Side-chain swaps in a minibinder against structural protein P5

The target was structural protein P5.

Target sequence: MGTTGTPRGVRNNNPGNIDRTSTPWQGEDRSAAAVTREGRFCVFLTPQAGFRALAKTLLTYQRKHGLRTVKEIISRWAPPVENNTTAYVQQVATAVGVSPSEIIRLDNPVTLGRLASAIAKHENGGMYWNADVIAAGVAEALR

Starting minibinder: LNYSPEDFAFFERALRGELRTEEERREFLRRAERVRRDNVGAPGRDALEIFLWEAEDAIEEILA

All structures and binding effects described here were predicted by computation, and none was measured experimentally.

The first mutant carried the binder swap L1I and left predicted affinity essentially unchanged. Leucine and isoleucine alike only grazed the target's S22 and T23 from this terminal loop position, which suggests little was at stake there. The starting design remained the running best.

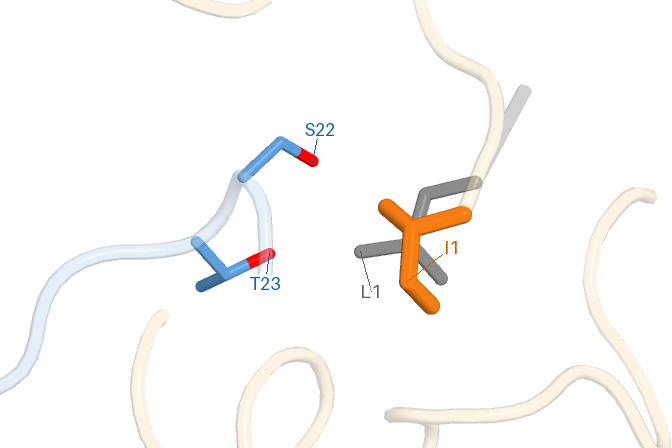
L1I beside target S22 and T23, with the old side chain gray, the new one orange and target residues blue. In every panel, a dashed line is a polar contact in that particular model; a bond that most other predictions lack is treated as absent in the text.

A47W with E49T, both in the binder's third helix, underperformed in silico. A47 had rested against the target's W25, and E49 had hydrogen-bonded to its H65. The mutant could not be placed reliably, but tryptophan may have been too bulky, or threonine too short.

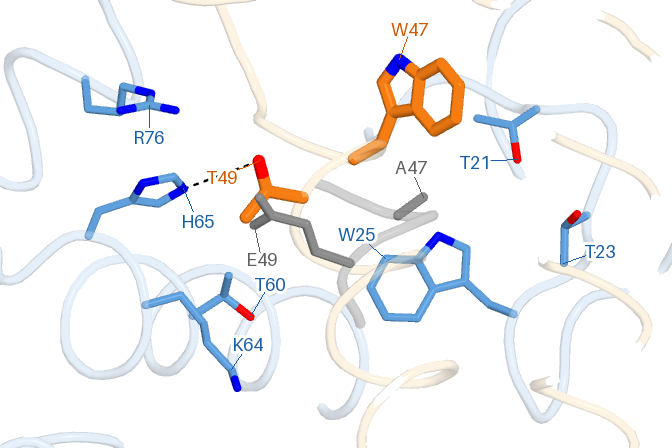
A47W and E49T with target residues including W25 and H65.

Combining A47K with E54R gave a predicted loss. Binder E54 had formed a salt bridge with target R52 and lain against target K56, while A47 met target W25. No dependable complex emerged, though arginine would plausibly be repelled by those two basic neighbours.

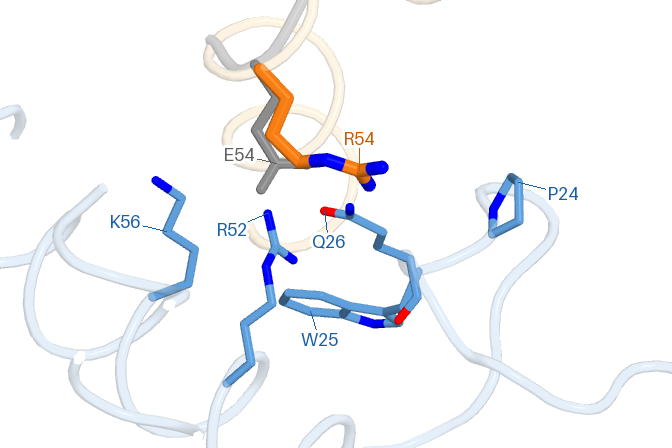
E54R laid onto the earlier design's pose, near target R52 and K56.

The mutant with L1F, L48D and E49D was predicted to bind more weakly. L1 and L48 had only skimmed the target's loop around T23, whereas E49 had reached target H65. The new contacts were uncertain; two adjacent aspartates, both poor helix formers, may have unsettled the third helix.

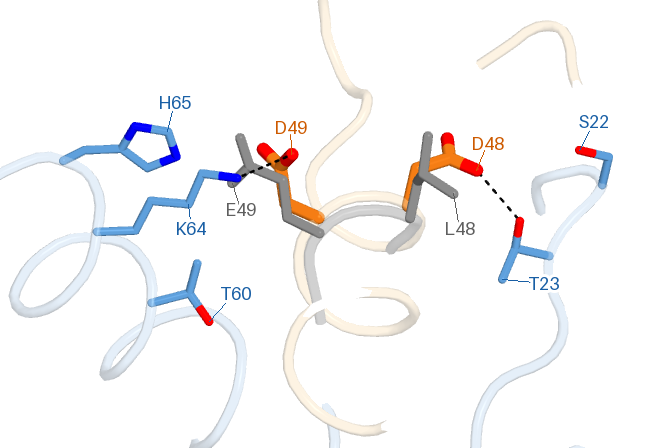
L48D and E49D with target residues including T23 and H65.

With E49Y alone, predicted affinity fell. The glutamate that had hydrogen-bonded to target H65 became a large, neutral ring, and the binder found no convincing placement. This single swap suggested that position 49 was better served by a flexible acid.

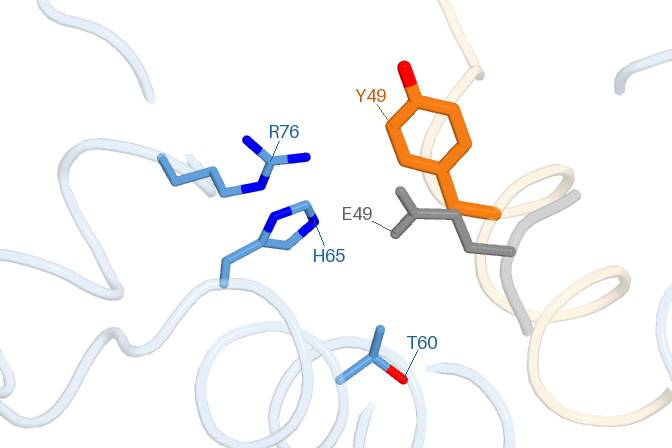
E49Y near target T60, H65 and R76.

Together, F8N, A47L and E54D were predicted to diminish binding. F8, in the first helix, had leaned on target P24, a nonpolar contact that asparagine would imitate poorly, and leucine may have crowded target W25. Without a trustworthy structure, neither effect could be separated from shortening the acid facing target R52.

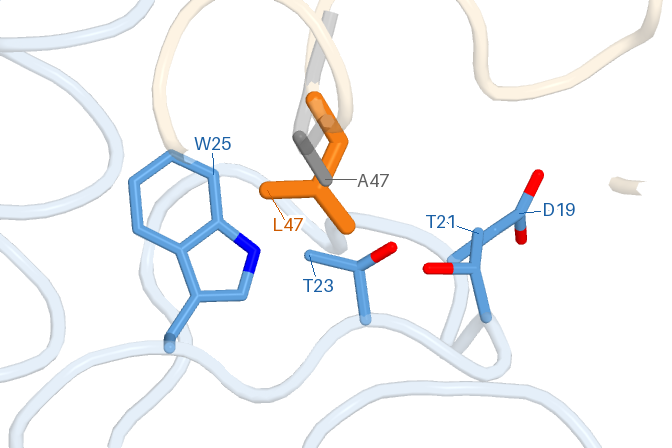
A47L near target T21, T23 and W25.

Pairing R45E with E54D produced a large predicted gain over the starting design. In the third helix, R45 had held a positive charge close to target R76, and glutamate turned that encounter into a salt bridge. D54 bridged to both R52 and K56 of the target, where E54 had bridged only to R52. Elsewhere, binder Y3 moved its hydrogen bond from target T23 to S22, and binder D46 moved its own from target Y61 to H65, which E49 released. Better charge matching probably explained the gain, although neither swap was tested alone. This mutant became the running best.

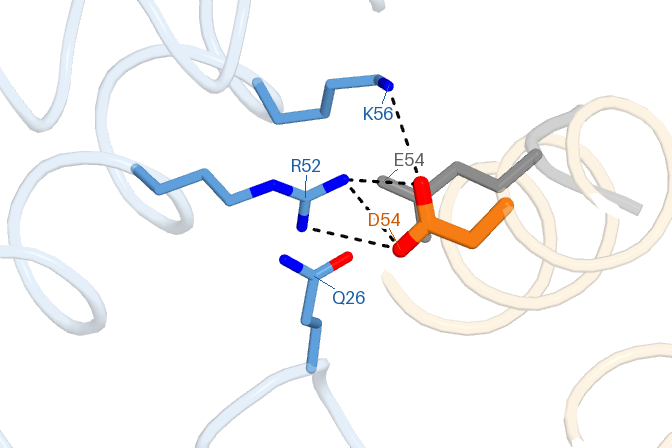
E54D with target Q26, R52 and K56.

On that background, E45T with F51N sent predicted affinity sharply down. Threonine could not supply the charge that had paired with target R76, and asparagine lacked the ring that had covered target T23 and P24. Either loss could have mattered, as the bound arrangement was unresolved.

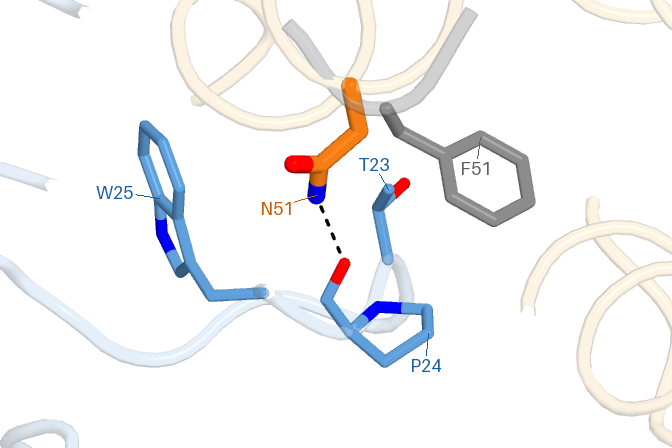
F51N beside target T23, P24 and W25.

The Y3N and D54Q mutant underperformed the running best by a wide margin in silico. From the binder's opening loop, Y3 had hydrogen-bonded to target S22 and rested on T23, while D54 had paired with target R52 and K56. No reliable placement was obtained, but the amides presumably replaced neither the ring's reach nor the acid's charge.

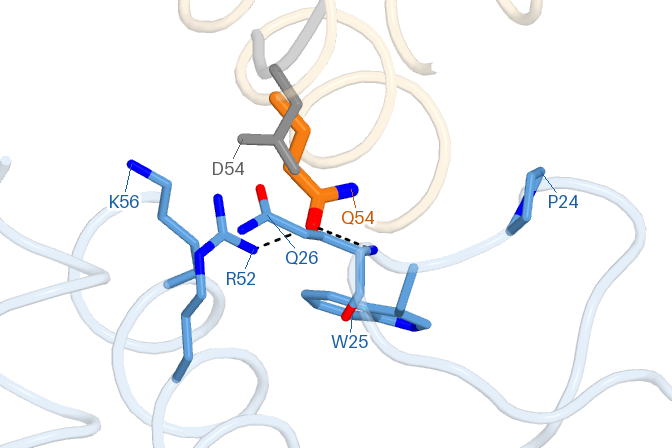
D54Q with target residues including R52 and K56.

A large predicted loss followed Y3E with F51I. E3 still hydrogen-bonded to target S22, but lay against that residue instead of T23. I51 kept the contact with target T23 and gave up P24, and binder L48 also slipped off T23. The aromatic rings therefore seemed to provide coverage of this loop that a hydrogen bond could not replace.

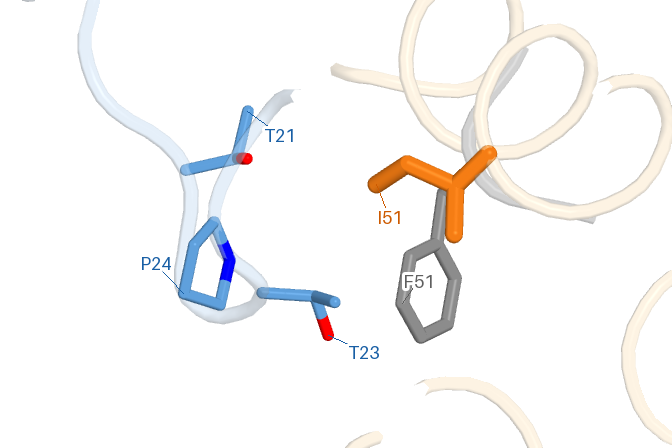
F51I beside target T21, T23 and P24.

With F8L and W53R, the binder was predicted to bind much more weakly. L8 only brushed target P24, where phenylalanine had sat snugly. W53, in the third helix, had spread across target K56, L59, T60 and R63, whereas arginine found no lasting partner, perhaps because that surface was already positive. The bridge from binder E45 to target R76 also disappeared.

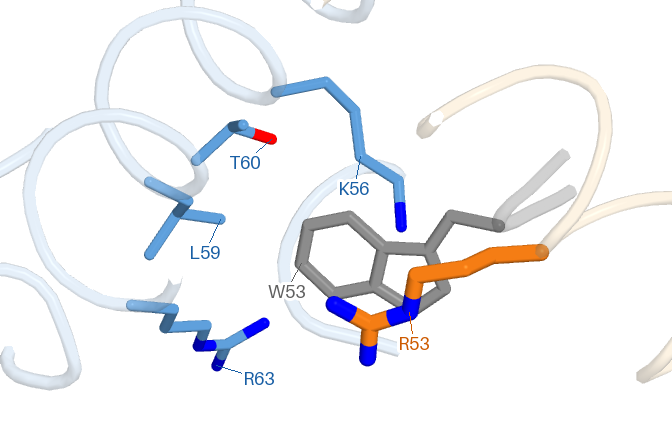
W53R with target K56, L59, T60 and R63.

The combination of E12M, A47T and W53E outperformed the running best in silico. E53 traded tryptophan's broad contact for a salt bridge with target K64, suggesting that an acid suited this basic helix. M12, in the first helix, grazed target P24 as glutamate had, and T47 stayed against target W25. Binder D46 gained contact with target T60, while I50 lost target T57 and D54 lost its bridge to target K56. No swap could be credited individually, and all three were carried forward.

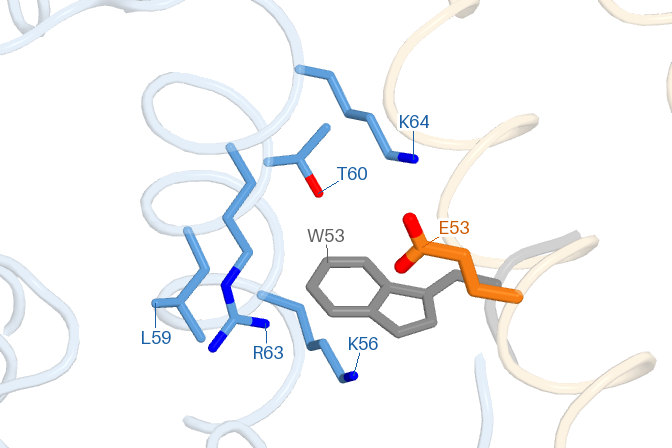
W53E with target residues including T60, R63 and K64.

L1M, R13K and E45P together were predicted to diminish binding greatly. Position 1 stayed at the fringe of the interface, and position 13 had no consistent target partner before or after. Proline removed the salt bridge to target R76 and may have disturbed the third helix, making it the likeliest cause. Binder D46 also lost touch with target Y61, although D54 regained its bridge to target K56.

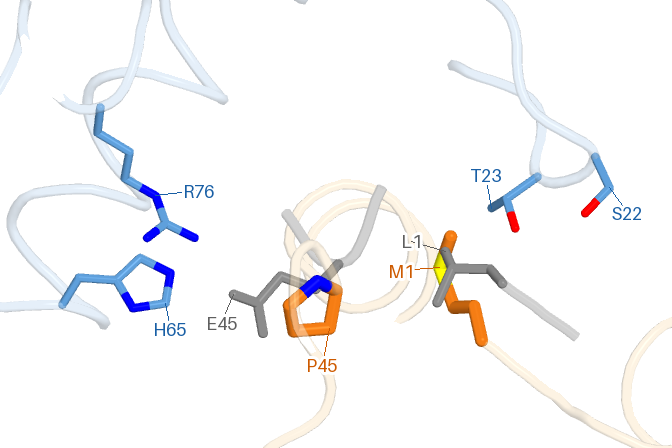
L1M and E45P with target S22, T23, H65 and R76.

When E49R and D54R were introduced, predicted affinity fell steeply. In the running best, E49 lay along target T60 and bridged to K64, while D54 paired with target R52. The mutant's position was uncertain, but both charge reversals would be expected to turn attraction into repulsion.

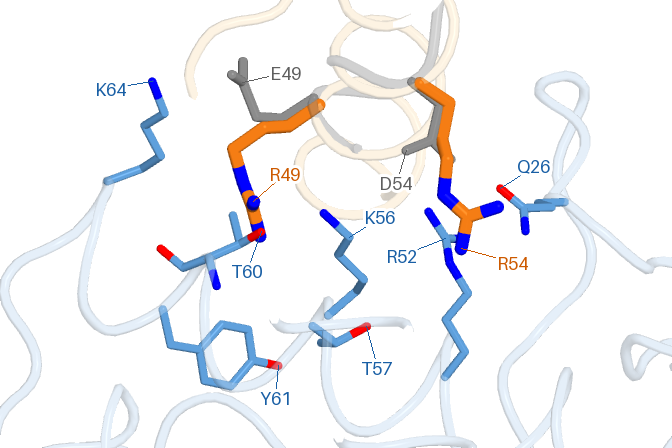
E49R and D54R laid onto the earlier design's pose, near target R52, T60 and K64.

E49D with E53K brought a heavy predicted loss. Both glutamates had formed salt bridges with target K64. Shortening one and reversing the charge of the other probably undid that arrangement, though there was no credible complex to confirm it.

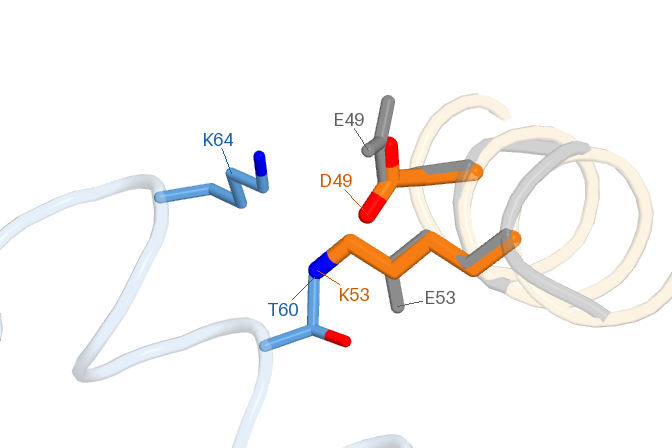
E49D and E53K laid onto the earlier design's pose, beside target T60 and K64.

The single swap T47A was predicted to boost binding. Alanine touched target W25 as threonine had, and binder M12 now settled against target P24. The smaller side chain may have allowed a closer fit, and alanine also favors a helix more than threonine does. This mutant became the running best.

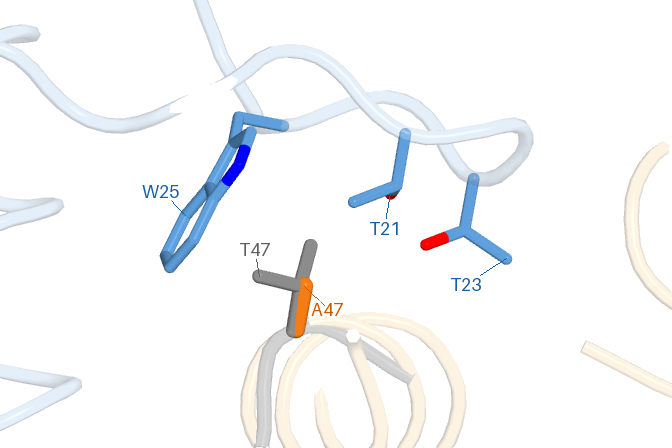
T47A near target T21, T23 and W25.

The mutant carrying E45N, I50D and D54G underperformed severely in silico. It removed the acids facing target R76 and R52 and put a charge where I50 had nestled among target W25, K56 and T60. Its binding geometry could not be established, but lost salt bridges, a buried aspartate and a helix loosened by glycine were all plausible costs.

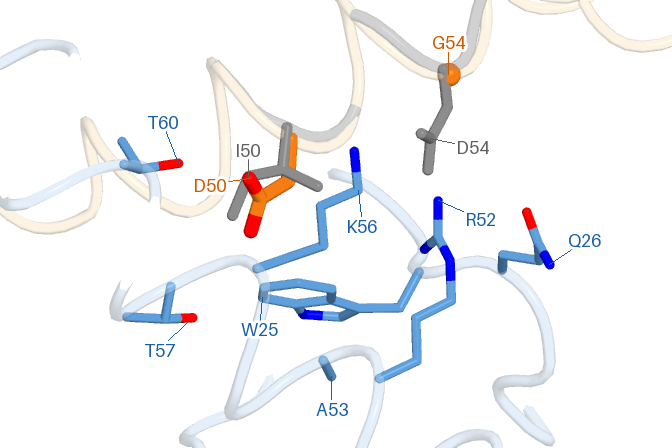
I50D and D54G laid onto the earlier design's pose, near target W25, R52, K56 and T60.

The best design overall was the one produced by T47A. It differed from the start by E12M, R45E, W53E and E54D, and was predicted to bind far more tightly, with a confidently modelled interface.

Final minibinder: LNYSPEDFAFFMRALRGELRTEEERREFLRRAERVRRDNVGAPGEDALEIFLEDAEDAIEEILA

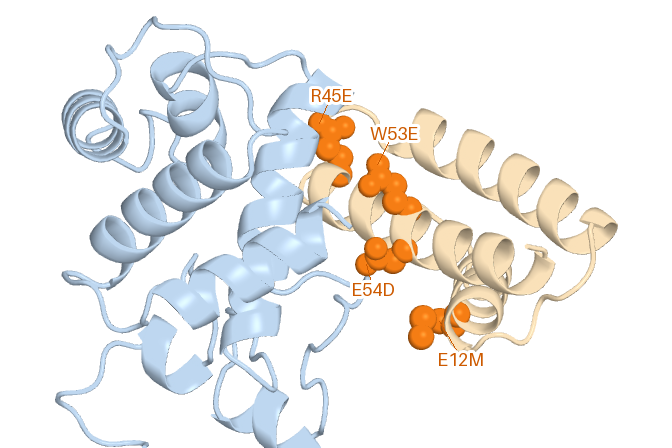
The final complex, with the target pale blue, the binder pale orange and side chains that differ from the start as orange spheres.

The predictions favored a binder whose third helix presented acids to the target's basic helices: E45 and D46 toward target R76, E49 and E53 toward target K64, and D54 toward target R52. D46 also hydrogen-bonded to target H65. Among these acids, the preferred design kept a small alanine at 47 and a hydrophobic isoleucine at 50, both against target W25. The target's loop from S22 to P24 was covered by the binder's aromatic Y3, F8 and F51, together with M12.

The predictions argued against positive charges at binder positions 45, 49, 53 and 54, residues larger than alanine at 47, a charge at 50, and giving up E45, E49 or the aromatic rings facing the loop. Only the preferences for alanine over threonine at 47 and glutamate over tyrosine at 49 rested on single swaps; the others were inferred from mutants with several changes.